The starting design was a helical minibinder of 63 residues, modelled against phage protein U from Hyphomicrobiales.

Target sequence: MSTLISVGAAPLRLIGLNPQRLSHQSETRLPGRATFTGMDYQATGRGERLARIEVLTLPHVFGGLDALGWLEAHHLNQDPVTYFRLEANYLGRLLGQVVIRELYVDEERLHPFTGRGRMLTAELGLVFV

Starting binder sequence: SSEAERRAEKTLKEMLESVKNRTYSDKDLYRKYAKLMSSKNLNIQRMAFLYLARMLEIIEEQQ

This is the structural model for those sequences.
């Protein structure tokens, strides 16, 4: 069964930018205040929901540079985009709206004469909005 | 469904037919997908994602 994730216009798939790791994190914010007896915490709302996706491609073999271009554009524009994940039995799960807050791109196995990476990894830091 | 949703579904059905008939190109397929995912209509986005998943399944079976 093929893995399919979409972050906005960027499909992340086995042939292409292939997801290597997904993680999700949530927290409740507990702002503290000084009182006579010490710090006091009260829940005042939802904390951040975060996700991190690591992807890998060999651009000459599997492509994926068009999808990377979309990730870069979404990151630059900081517009909310939709995060989908294909579940078992071909159910498309809407995980929510996200902004790509962080985008790391590493190029490895640089060609000795052209300097072009033959292996590319990317890490996406997503914030749910 | 709205007129935008009907137009999107028509486009997605045409894309699916091109995959079944092996007349599609990767670039054209993903260009149309990206346009549909730029819609602010969540129903269009969900439909596009599910059609993409179906089309990719067919492509793998055609090997």
């Amino acid at each position: 069964m093929s893995t399919l994730i979409s972050v906005g216009a960027a499909p992340l798939r086995l042939i292409g930018l292939n997801p290597q790791r997904l993680s999700h994190q949530s927290e409740t914010r507990l702002p503290g205040r000084a009182t006579f007896t010490g710090m006091d915490y009260q829940a005042t709302g939802r904390g951040e929901r975060l996700a991190r996706i690591e992807v890998l491609t060999l651009p000459h073999v599997f492509g994926g540079l068009d999808a990377l271009g979309w990730l870069e554009a979404h990151h630059l524009n900081q517009d909310p985009v939709t995060y989908f994940r294909l579940e078992a039995n071909y159910l498309g799960r809407l995980l929510g709206q996200v902004v790509i807050r962080e985008l790391y791109v590493d190029e490895e196995r640089l060609h000795p004469f052209t300097g072009r990476g033959r292996m590319l990894t990317a890490e996406l830091g997503l914030v749910f909005v | 469904s709205s007129e935008a949703e009907r137009r999107a579904e028509k486009t997605l059905k045409e894309m699916l037919e091109s995959v079944k008939n092996r007349t599609y190109s990767d670039k054209d397929l993903y260009r149309k997908y990206a346009k549909l995912m730029s819609s602010k209509n969540l129903n269009i986005q969900r439909m596009a994602f599910l059609y993409l998943a179906r089309m990719l399944e067919i492509i793998e079976e055609q090997q």

All structures were computed, and the outcomes reflect predictions of interface quality, not measurements of affinity.

The binder lay against the target through helices 2 and 3. On helix 3, Phe49 occupied a largely hydrophobic strand surface that included target Leu4, Ile5, Phe84 and Leu86. Binder Leu52 and Leu56 also met target Leu4, while Gln45 and Glu57 hydrogen-bonded to target Thr82 and Tyr90, respectively. On helix 2, Met37 rested against target Ala9 and Phe84, Tyr30 hydrogen-bonded to target Arg13, and Lys27 formed a salt bridge with target Asp66.

## Variant 1

Y30H/A53F reduced predicted binding relative to the starting design. Binder His30 still met target Pro11 but exchanged the Arg13 hydrogen bond for contact with Asp66 and Ala67. Binder Phe53 reached target Leu4 and Tyr90, while Glu57 lost its hold on that tyrosine, possibly displaced by the new ring.

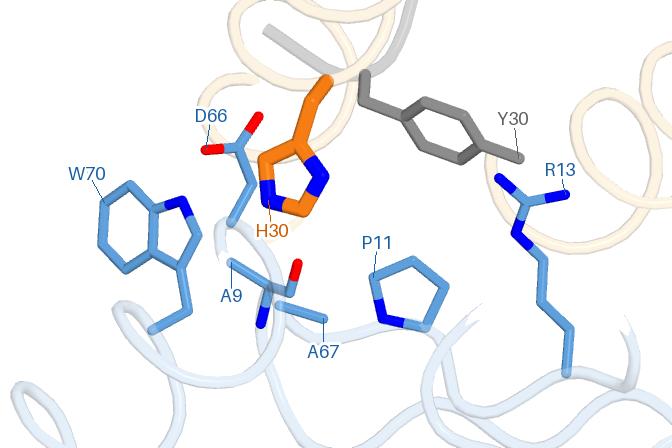
Y30H, with the old side chain in gray, the new one in orange and target residues, including Pro11, Arg13 and Asp66, in blue. The close-ups each come from a single predicted structure, whose polar contacts are dashed; some don't hold up in repeat predictions, and the text doesn't count them.

## Variant 2

With F49L/L52N, the modelled interaction became far weaker, and the binder could not be placed reliably. Leucine offers less surface than the ring that had covered the target strands, and polar asparagine is a poor partner for target Leu4, so lost hydrophobic packing was a likely cause.

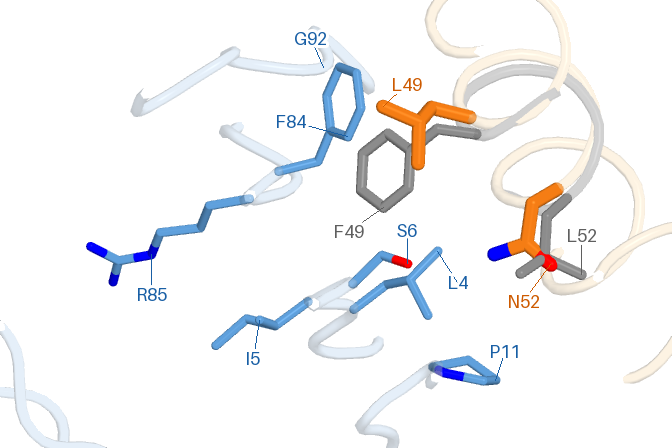
F49L/L52N laid onto the earlier design's pose, near target Leu4, Pro11 and Phe84.

## Variant 3

M37F/L56A was predicted to be severely damaging, and no dependable binding arrangement emerged. A rigid ring may have fitted poorly where flexible methionine had met target Ala9 and Phe84, while alanine lacked the leucine's reach toward target Leu4 and Arg13.

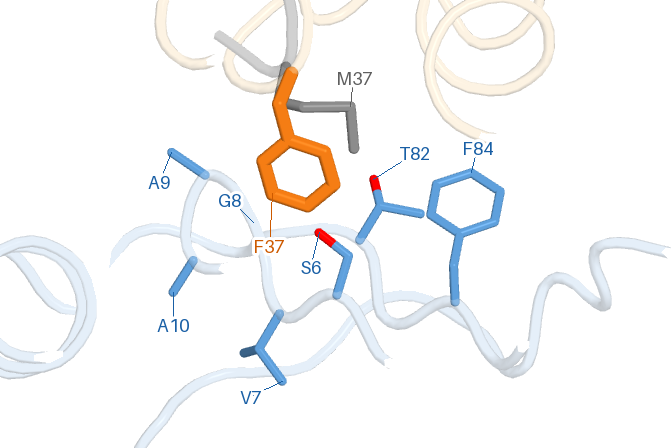
M37F superimposed on the earlier design's pose, beside target Ala9 and Phe84.

## Variant 4

R6K/T23K left predicted binding essentially unchanged. Neither binder position, in helix 1 and a loop respectively, engaged the target consistently before or after substitution. The starting design remained the current lead.

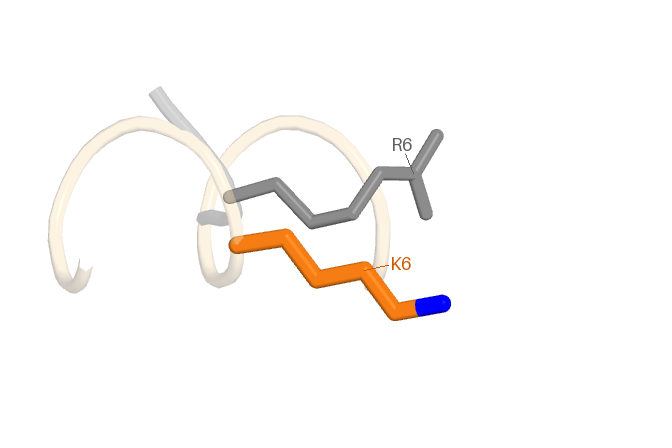
R6K, with no target residue close enough to be drawn.

## Variant 5

The F49Y/L56A substitutions weakened the modelled interaction. Binder Tyr49 preserved the ring's packing and added hydrogen bonds to the backbone of target Leu4 and Leu86. However, binder Ala56 lost target Leu4 and only grazed Arg13, whose hydrogen bond to binder Tyr30 disappeared. These losses may have outweighed the new bonds, although the tyrosine could have carried its own cost.

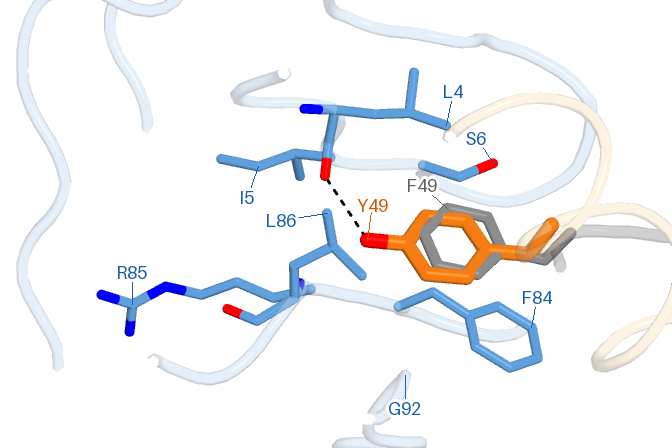
F49Y among target Leu4, Ile5, Phe84 and Leu86.

## Variant 6

Y30S/M55I improved predicted binding, and this variant became the current lead. Binder Ser30 gave up the tyrosine's contacts with target Pro11 and Arg13, and position 55 had no persistent target partner as either methionine or isoleucine. The contacts did not explain the gain, but the tyrosine's hydrogen bond was evidently dispensable.

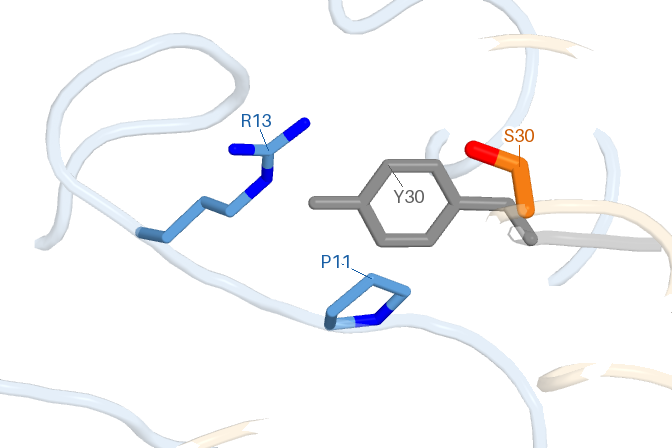
Y30S beside target Pro11 and Arg13.

## Variant 7

When M37L/L50R was added, the modelled interface deteriorated sharply, leaving the binder's placement uncertain. Branched leucine may not have reproduced the fit of methionine against target Ala9 and Phe84. Alternatively, a long, charged arginine may have been unsuitable where binder Leu50 had skirted target Tyr90, Leu91 and Gly92.

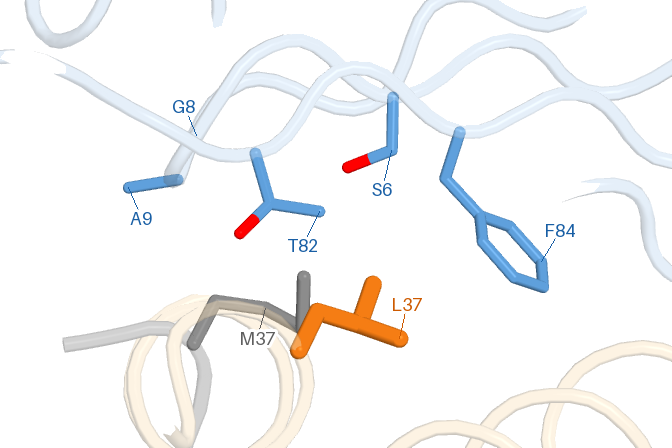
M37L near target Gly8, Ala9 and Phe84.

## Variant 8

R46G/L56H was predicted to be tolerated, with no clear gain, and was not retained. Binder Gly46 lost most of the arginine's contact with target Phe84. Binder His56 left target Leu4 but stayed against Arg13 and hydrogen-bonded to it. The effects may have been small or may have offset each other.

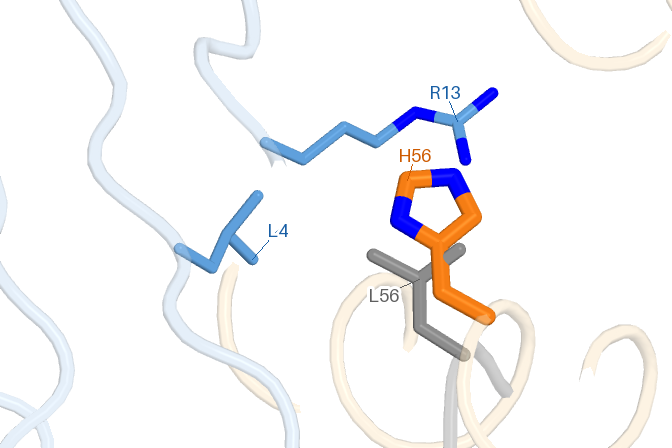
L56H with target Leu4 and Arg13.

## Variant 9

S39M/R46M made the modelled interaction much stronger, and both substitutions joined Y30S/M55I in the current lead. Binder Met46 kept the contact with target Phe84 and added Gly92; a long, uncharged side chain plausibly suited this nonpolar patch better than arginine. Met39, in a binder loop, made no lasting target contact.

Elsewhere, binder Asp26, Leu29 and Ser30 settled against target Phe62, while helix 3 shed some contacts, including that of Leu56 with target Arg13. This suggested a shift in how the binder sat, which could not be assigned to either substitution alone.

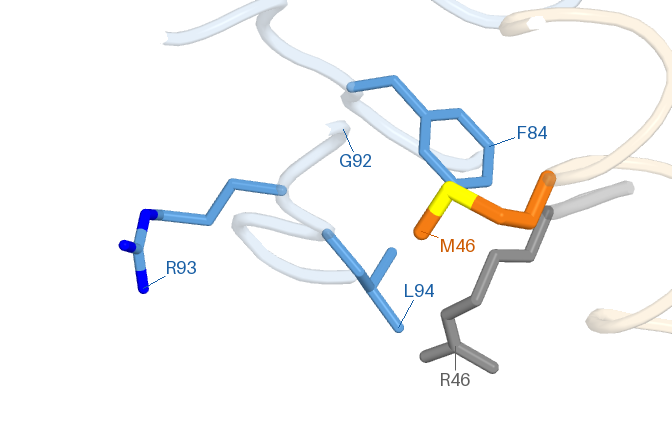
R46M alongside target Phe84, Gly92 and Leu94.

## Variant 10

D26Y/M37W greatly reduced predicted binding relative to the new lead and yielded no trustworthy model of the complex. Tryptophan may have been too bulky for the space by target Ala9 and Phe84, and tyrosine may have disturbed the newly formed contact with target Phe62.

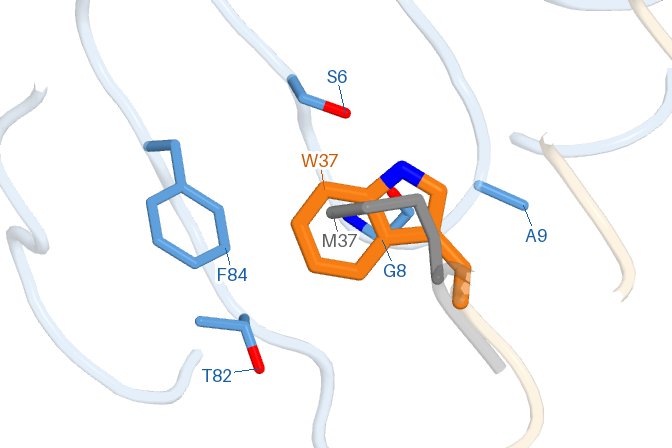
M37W overlaid on the earlier design's pose, near target Ala9, Thr82 and Phe84.

## Variant 11

For A34F/F49R, the modelled interface deteriorated severely, and the binder's orientation was unresolved. Arginine brought a charge to the hydrophobic surface around target Phe84, probably at a high cost in desolvation. Phenylalanine may also have crowded target Trp70, where the small binder Ala34 had fitted.

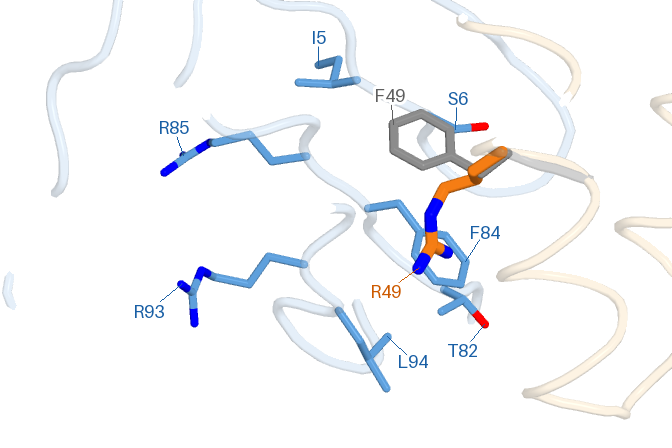
F49R placed on the earlier design's pose, with target Ile5, Phe84 and Arg85.

## Variant 12

M46N/I59V gave a weaker modelled interaction. The shorter, polar Asn46 of the binder retained target Phe84 but lost Gly92, and Val59 lacked the isoleucine's marginal contact with target His60 and Val61. The result fitted a preference for methionine at position 46 without isolating it.

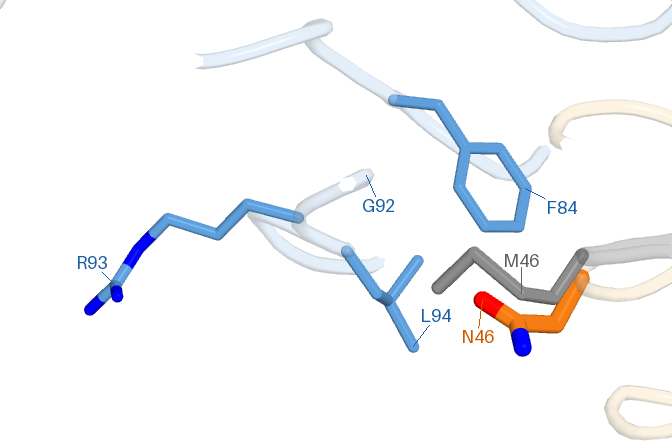
M46N near target Phe84, Gly92 and Leu94.

## Variant 13

M37E/Q45R was predicted to be highly damaging, and no reliable complex was obtained. Both substitutions put charge at binder positions that had bordered target Phe84. Glutamate was probably a poor substitute for nonpolar methionine, and arginine may not have preserved the glutamine's hydrogen bond to target Thr82.

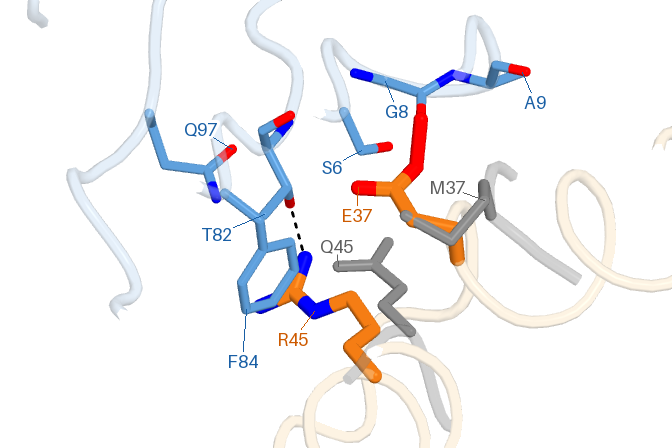
M37E/Q45R with target Ala9, Thr82 and Phe84.

## Variant 14

After S38G/L52I, predicted binding was much reduced. Binder Leu52 had contacted target Leu4, Pro11 and Phe62, whereas its isomer only brushed Leu4. Binder Gly38 lost a faint contact with target Ala9, and helix 2 parted from target Phe62. Isoleucine's different branching or a loosening of the helix by glycine could have been responsible.

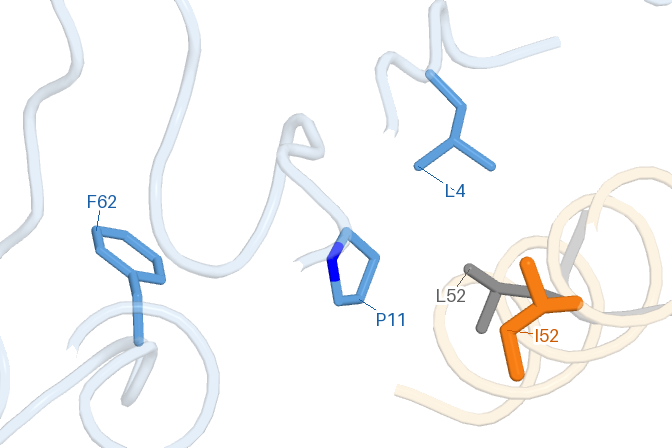
L52I with target Leu4, Pro11 and Phe62.

## Variant 15

L29F/M37A weakened the modelled interaction considerably. Binder Ala37 no longer reached target Phe84 and made only glancing contact with Gly8 and Ala9. Despite its size, binder Phe29 did not keep the leucine's contact with target Phe62, and binder Asp26 and Ser30 also left that ring. Helix 2 thus lost packing in separate regions, either of which could have mattered.

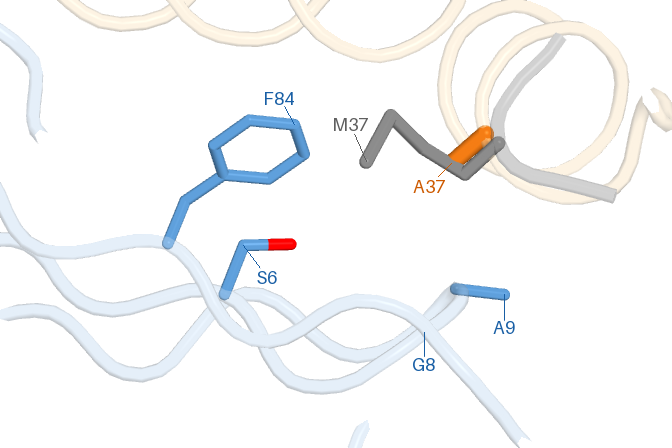
M37A beside target Gly8, Ala9 and Phe84.

## Variant 16

M37E/F49I caused a large reduction in predicted binding, with no well-defined placement on the target. Introducing a carboxylate and removing the aromatic ring probably disrupted the hydrophobic cluster that binder Met37 and Phe49 had formed with target Phe84.

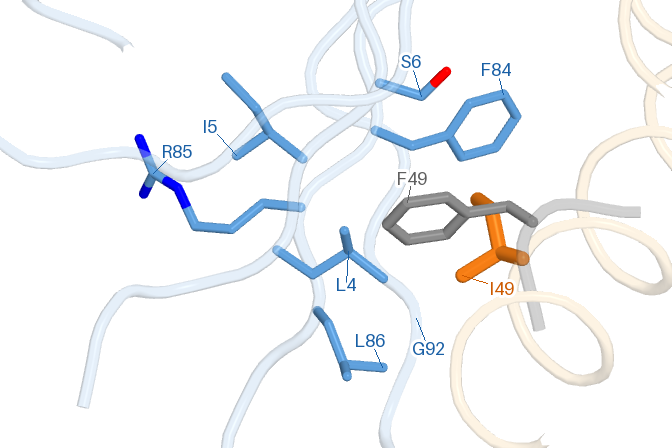
F49I laid onto the earlier design's pose, among target Leu4, Phe84 and Leu86.

## Variant 17

N21K/M39G was predicted to be damaging. Neither binder position engaged the target consistently before or after, yet binder Asp26, Leu29 and Ser30 lost their contacts with target Phe62. Because those contacts had appeared with S39M/R46M, Met39 may have helped position helix 2 indirectly, although an effect of Lys21 was not excluded.

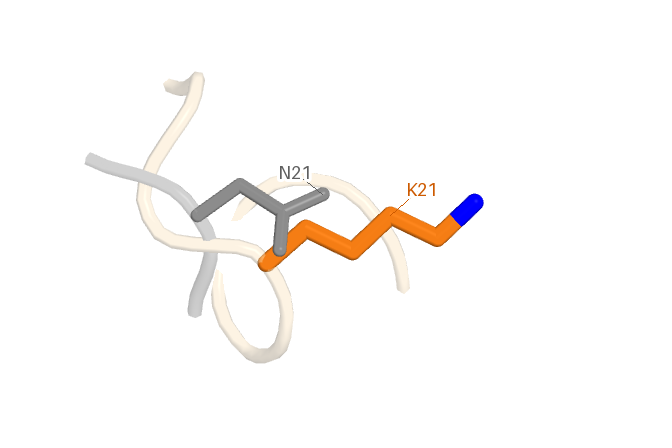
N21K, with no target residue near enough to be shown.

## Final design and target preferences

The best design overall was variant 9, which carried Y30S/S39M/R46M/M55I and had greatly improved predicted binding over the start, with a confidently modelled interface.

Final binder sequence: SSEAERRAEKTLKEMLESVKNRTYSDKDLSRKYAKLMSMKNLNIQMMAFLYLARILEIIEEQQ

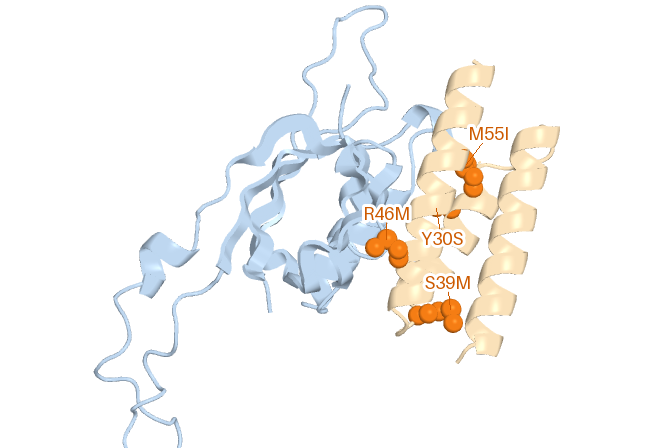
The final complex, with the target in pale blue, the binder in pale orange and side chains that differ from the start as orange spheres.

The predictions favored a hydrophobic center over target Leu4, Ala9, Phe84 and Leu86. On the binder, this meant an aromatic ring at 49, flexible methionines at 37 and 46, and leucine at 52. Around it, the small binder residues Ala34 and Ala53 met target Trp70 and Leu86, while binder Tyr33, Gln45 and Glu57 hydrogen-bonded to target Ser6, Thr82 and Tyr90, respectively. The favored arrangement also covered target Phe62 with binder Asp26, Leu29 and Ser30, perhaps supported by Met39. Binder position 56 accepted leucine or histidine, whereas both variants with alanine there had reduced predicted binding.

Because substitutions came in pairs, these preferences remain inferences. The predictions argued most consistently against replacing binder Met37, whether with a smaller, branched, aromatic or charged residue, and against a nonaromatic residue at 49. They also disfavored added charge beside target Phe84 and changes that drew helix 2 away from target Phe62.